An arginine on a loop, next to a tryptophan, marks one edge of the site on this hemerythrin-like domain-containing protein from Rubricoccus marinus. Helices bearing methionines and histidines supply much of the rest.

Target: MRGGMGEDMDTIHALLADHQAIERRVVDRSDGVETWTESDDPEVAARIREHVRQMDARLEDGRPIRRWDPLFAEIFEHADAITMEIEDTERGVRVVETSNDPYVVRLIQQHAHRAVSEFVDRGMDRAHEPTPLPEGY

Starting minibinder, 63 residues: SEISYLKFLIGMTRDALAELREKRRAAEERGEEPDEEEEEEYEALKEKLEDQIEALRRAKAAQ

Co-folded model of the target and the binder:
């Protein structure tokens, strides 16, 4: 079941407020990225799982978020070239994002490193700022 | 900080407004009338955005 923008934004807001409770690991792949986003706080872990599925639905439906962010705008322009595989872990979620298009792989990796990891590290202070496109993109 | 938080809120409100505009456009392309509840939400979000922008202006002026 897909929620509207209000529900998705509430989940994002709550995760950013609790960003210090989130642990994240990112491993680059030749075709994308593998990430773990987890928390020892079970409420935060549940919100992480919910958020990832909200974003998967938006990508599938072509319903952007952060339209003012150049990286997010470009990702949603190429949504049909991105595959997202989601697996719950005991503490959160494991996600594999891949593409057959090497330019889209660069978007996937930029998102994982320069957007999501920075949101987790800095919370609201980072989240209001745009994310640059990859170098030489 | 209060300024960073307000900037974040403004970004989210702009996204919500843009999504409603896209839904209205899609309905028009299908020959459908705009959804009355969504149009009411759109006007409420416009007012919310104006308030957030004014709050940001005041927060910046207080520094």
């Amino acid at each position: 079941m897909r929620g509207g923008m209000g529900e998705d934004m509430d989940t994002i807001h709550a995760l950013l407020a609790d960003h210090q409770a989130i642990e994240r690991r990112v491993v680059d792949r030749s075709d994308g990225v593998e990430t773990w986003t987890e928390s020892d706080d079970p409420e935060v872990a549940a919100r992480i799982r919910e958020h990832v599925r909200q974003m998967d639905a938006r990508l599938e439906d072509g319903r952007p978020i952060r339209r003012w962010d150049p990286l997010f705008a470009e990702i949603f322009e190429h949504a049909d070239a991105i595959t997202m595989e989601i697996e719950d872990t005991e503490r959160g979620v494991r996600v594999v994002e891949t593409s057959n298009d090497p330019y889209v792989v660069r978007l996937i990796q930029q998102h994982a490193h320069r957007a999501v990891s920075e949101f987790v590290d800095r919370g609201m202070d980072r989240a209001h700022e745009p994310t640059p496109l990859p170098e030489g993109y | 900080s209060e300024i960073s938080y307000l900037k974040f809120l403004i970004g989210m409100t702009r996204d919500a407004l843009a999504e409603l505009r896209e839904k209205r456009r899609a309905a028009e392309e299908r020959g459908e009338e705009p959804d009355e509840e969504e149009e009411e939400e759109y006007e409420a979000l416009k007012e919310k955005l104006e308030d957030q922008i004014e709050a940001l202006r005041r927060a910046k002026a207080a520094q």

All structures and binding effects here are computed predictions, not experimental findings. The binder's first helix runs from target D125 and H128 to the loop carrying R67 and W68. Edited residues always belong to the binder, and the partners they touch to the target. Each step modifies the current lead, initially the starting design.

Step 1 combines K7→R, F8→I and M12→L. K7 rests against H128, M12 against M9, and F8 among I12, H13, L16, M124 and A127. The predicted loss is large, and no reliable pose emerges. Isoleucine may underfill the ring's pocket, though the edits cannot be separated.

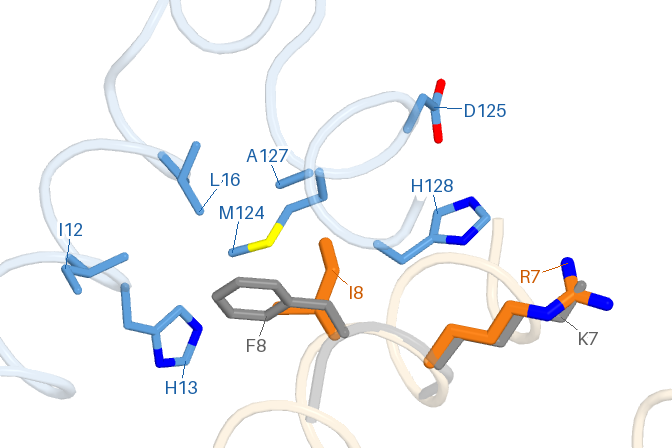
F8→I and K7→R overlaid near target L16, M124 and H128, with old side chains gray, new ones orange and target residues blue. The close-ups each come from a single predicted structure, whose polar contacts are dashed; the text follows the consensus of the predictions, so the two can differ.

Step 2 makes M12→A, A18→R and E22→S, where M12 touches M9, A18 touches R67 and E22 forms a salt bridge with R67. This is a far poorer predicted binder, with no dependable placement. Removing an acid and adding a positive charge beside R67 plausibly turns attraction into repulsion.

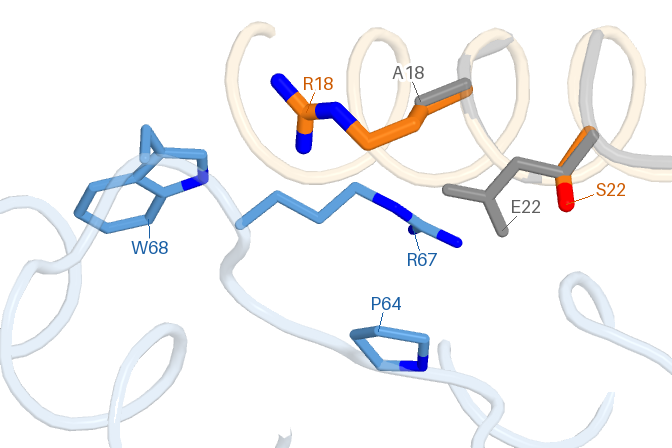
A18→R and E22→S overlaid near target P64, R67 and W68.

Step 3 tries S1→N, E19→Q and E22→Y. The S1 backbone hydrogen-bonds to D125, E19 touches M5 and pairs with R58 and R63, and E22 pairs with R67. A large predicted loss follows, and the pose is uncertain. Neutralizing both acids facing these arginines may cost too much.

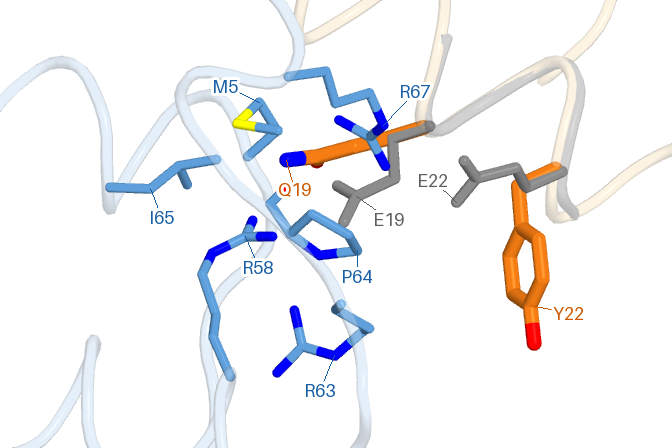
E19→Q and E22→Y overlaid near target R58, R63 and R67.

Step 4 brings K7→E beside H128, A18→D beside R67, and L20→Q, where the leucine has no steady partner. The variant is a poorer predicted binder. E7 hydrogen-bonds to H128, but D18 only grazes R67, and binder D15 loses its R67 salt bridge. The added aspartate may disturb the existing pairing.

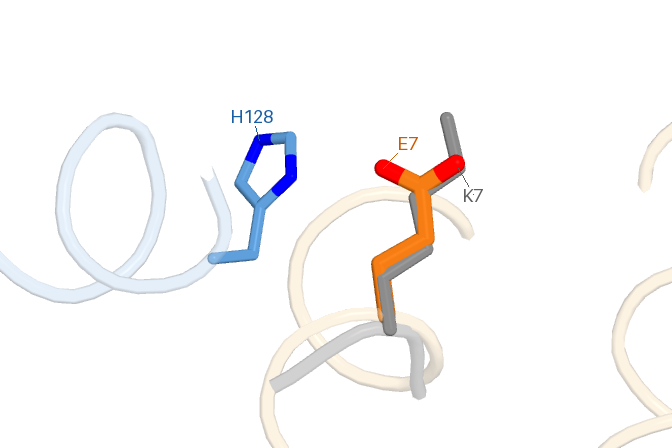
K7→E beside target H128.

Step 5 joins F8→Y in the pocket, A16→G against M5, and E22→Y at the R67 salt bridge. Predicted binding suffers a large loss. The pose shifts: Y8 hydrogen-bonds to H13 but leaves I12 and L16, G16 hardly reaches M5, and Y22 lacks a steady partner. The hydroxyl perhaps suits this largely nonpolar pocket badly.

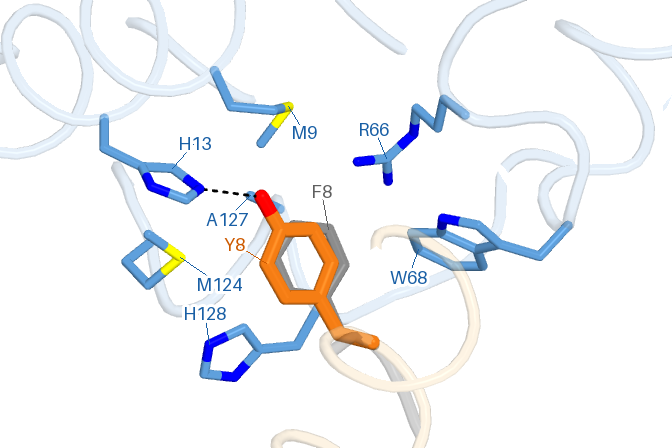
F8→Y overlaid near target H13, W68 and M124.

Step 6 pairs F8→Y in the pocket with D15→E. D15 hydrogen-bonds to the backbone of R66 and R67 and pairs with R67's charge. The result is a much poorer predicted binder without a trustworthy pose. Besides the hydroxyl's possible cost, the longer acid may overshoot the loop backbone.

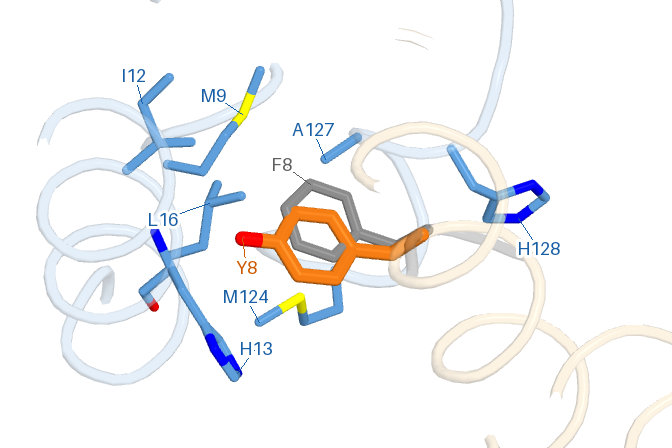
F8→Y overlaid near target I12, H13 and L16.

Step 7 introduces G11→N and K23→E. G11 just brushes W68, and K23 has no steady contact. The result is a predicted gain, and both edits enter the current lead. N11 lies against W68 and hydrogen-bonds to the H128 backbone, while binder D15 gains packing with R67 and W68. Asparagine plausibly fills a gap, although E23 could contribute through its charge.

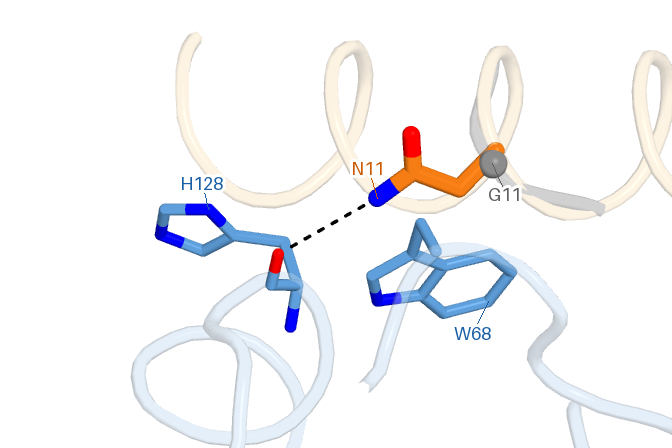
G11→N with target W68 and H128.

Step 8 applies S1→N, F8→Y and E19→M. S1 bonds to D125, F8 sits among L16, M124, A127 and H128, and E19 meets M5 and R58. The predicted loss is large, leaving the pose unresolved. Every Y8 variant so far fares badly, which casts suspicion on the hydroxyl without isolating it.

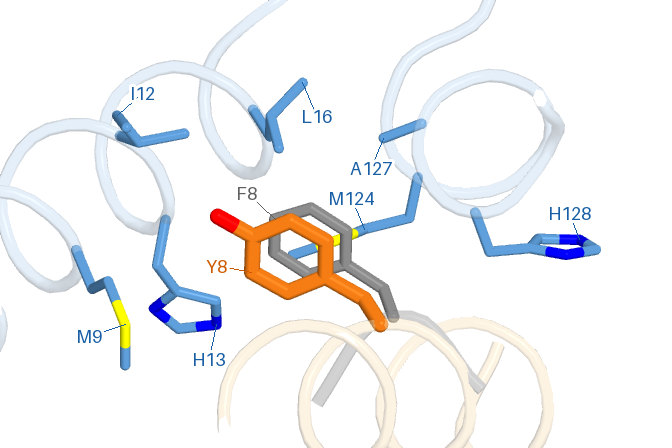
F8→Y with target L16, M124, A127 and H128.

Step 9 makes Y5→W and N11→I. Y5 touches M124 and hydrogen-bonds to H13, while N11 spans W68 and the H128 backbone. This is a far poorer predicted binder. Both replacements keep their neighbors but lose the hydrogen bonds, suggesting that extra bulk cannot replace polar contacts here.

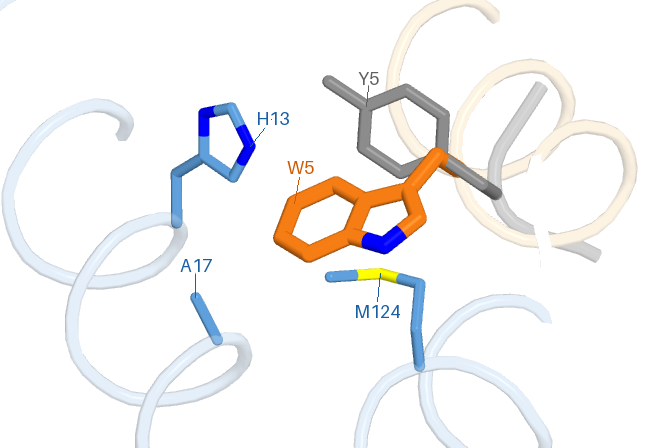
Y5→W with target H13 and M124.

Step 10 combines S4→A, F8→H and E22→L. S4 hydrogen-bonds to D125 and H128, F8 fills the pocket, and E22 pairs with R67. A large predicted loss results, with no credible pose. Likely costs are the missing hydroxyl, the missing acid and a more polar ring in the pocket.

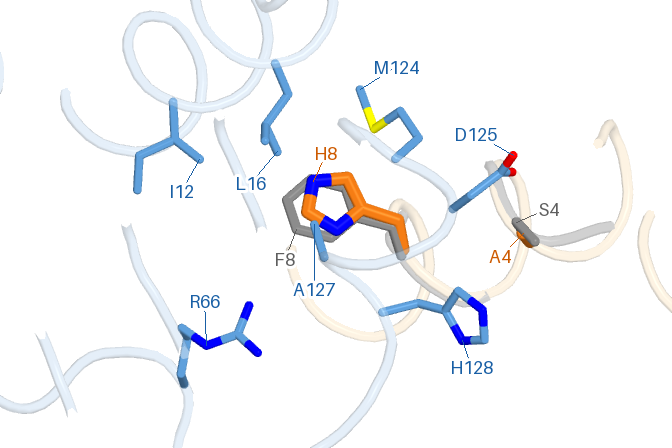
F8→H and S4→A overlaid near target L16, D125 and H128.

Step 11 tries Y5→E, replacing the ring against H13 and M124, and K48→R at a second-helix position without steady contact. The variant is a better predicted binder and becomes the current lead. E5 keeps the H13 hydrogen bond and M124 contact, while R48 has no steady partner. Binder F8 adds target I12 and W68, and binder L9 reaches H13. A slimmer hydrogen-bonding residue may let the helix settle, though neither edit is tested alone.

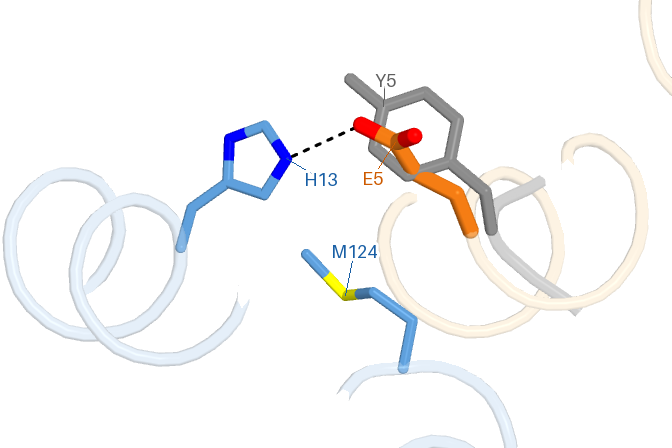
Y5→E with target H13 and M124.

Step 12 makes E19→V and E22→D. E19 touches M5 and pairs with R58 and R63, and E22 pairs with R67. Predicted binding is about unchanged, so the current lead stays. V19 rests on M5 and R67, and D22 keeps the salt bridge. Nonpolar contact seems to offset the lost charge pairs.

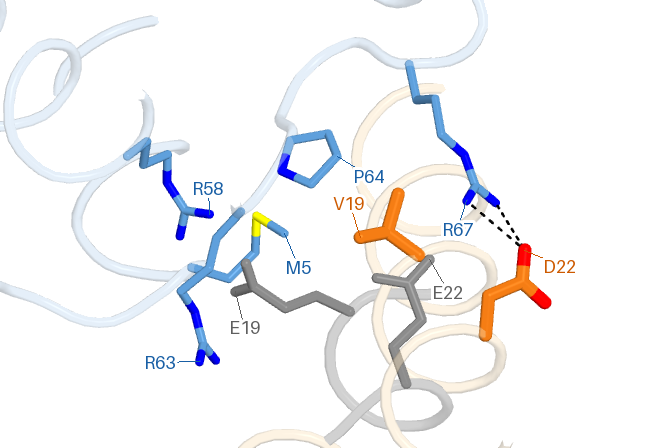
E19→V and E22→D with target M5, R58, R63 and R67.

Step 13 repeats E19→V and E22→D at those arginine contacts and adds M12→F, where methionine touches M9 and W68. A predicted gain carries all three into the current lead. F12 reaches M9, I12, I65 and R66, while binder L20 and E41 pick up target M5. Comparison with step 12 credits phenylalanine in this setting, probably because its ring spans the space between target helix and loop.

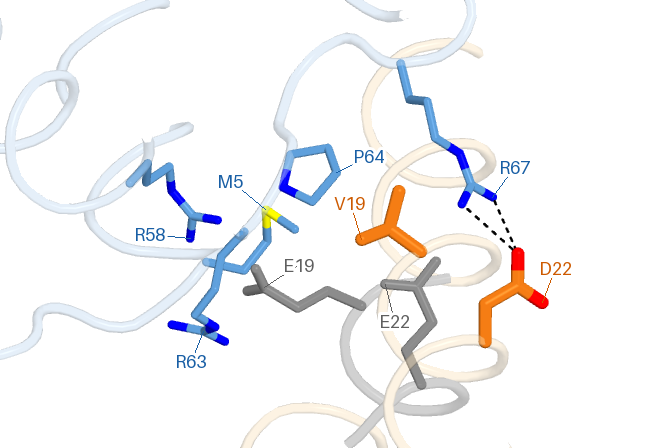
E19→V and E22→D with target M5, P64 and R67.

Step 14 introduces L9→A and A16→E. L9 leans on H13, and A16 on M5 and M9. The predicted loss is large. In a shifted pose, A9 loses H13, E16 scarcely meets M5, and binder F12 leaves target I12 and I65. Glutamate is probably too large and polar beside the methionines.

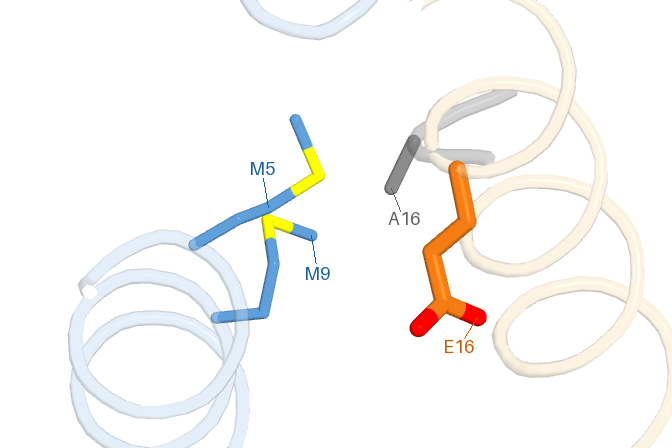
A16→E with target M5 and M9.

Step 15 applies D22→I, E23→D and R48→L. D22 pairs with R67, E23 skims R63 and P64, and R48 now forms a salt bridge with D10. This is a much poorer predicted binder that cannot be placed reliably. Removing both charge pairs is the likely cause.

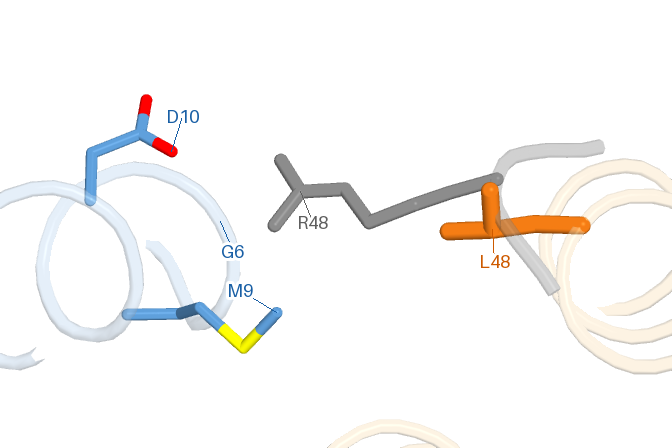
R48→L with target G6, M9 and D10.

Step 16 couples L9→M, beside H13, with D15→S. D15 nestles against R67 and W68 and hydrogen-bonds to their backbone. A large predicted loss follows, with no settled pose. Serine, short and neutral, probably cannot reproduce the carboxylate's hold on the loop.

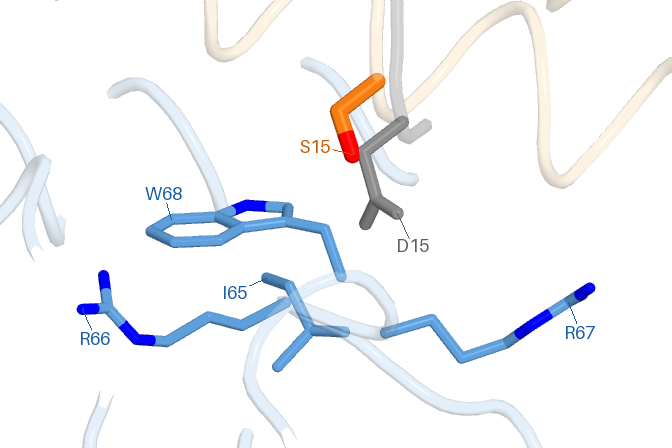
D15→S with target R66, R67 and W68.

Step 17 makes E5→Q and N11→V. E5 hydrogen-bonds to H13 and touches M124, while N11 now only grazes W68. The variant is a far poorer predicted binder. Q5 loses the H13 bond and most contact with M124, and V11 sits against W68. The lost bond may matter, but these modest changes do not fully explain so large a drop.

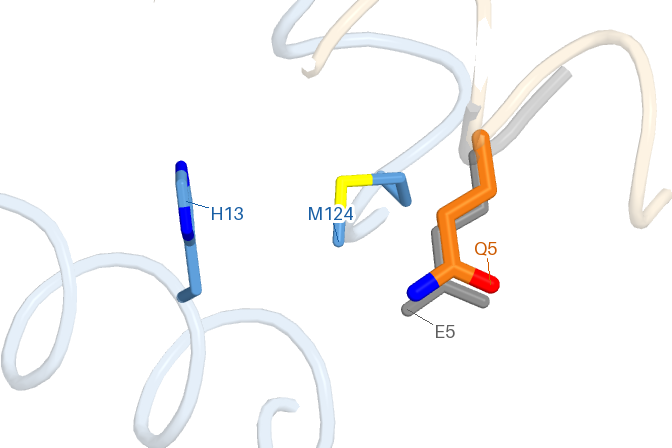
E5→Q with target H13 and M124.

The best design comes from step 13 and is a far better predicted binder than the start, with a confidently modelled interface. It carries Y5→E, G11→N, M12→F, E19→V, E22→D, K23→E and K48→R.

Final design: SEISELKFLINFTRDALAVLRDERRAAEERGEEPDEEEEEEYEALKERLEDQIEALRRAKAAQ

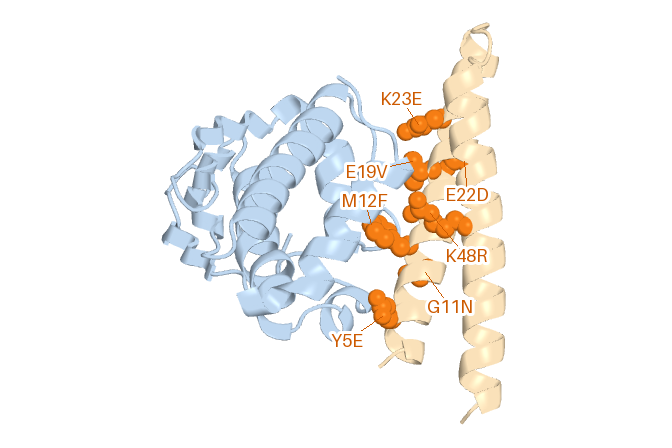
The final complex, with the target pale blue, the binder pale orange and side chains that differ from the start as orange spheres.

The predictions favor a binder with phenylalanine at 8, against target L16, M124, A127 and H128, and at 12, between target M9 and the loop. They favor compact nonpolar residues at binder positions 16 and 19, facing target M5, and leucine at 9, facing H13. Around this core, the preferred polar pairings are binder S4 with target D125, E5 with H13, D15 with the loop backbone, an acid at 22 with R67, and R48 with D10, along with asparagine at 11.

Since the edits come in groups, the warnings are less certain individually. The predictions disfavor a smaller or more polar residue at binder position 8, branched nonpolar residues at 11, replacing the aspartate at 15, adding charge at 16 or 18, and removing the acid at 22.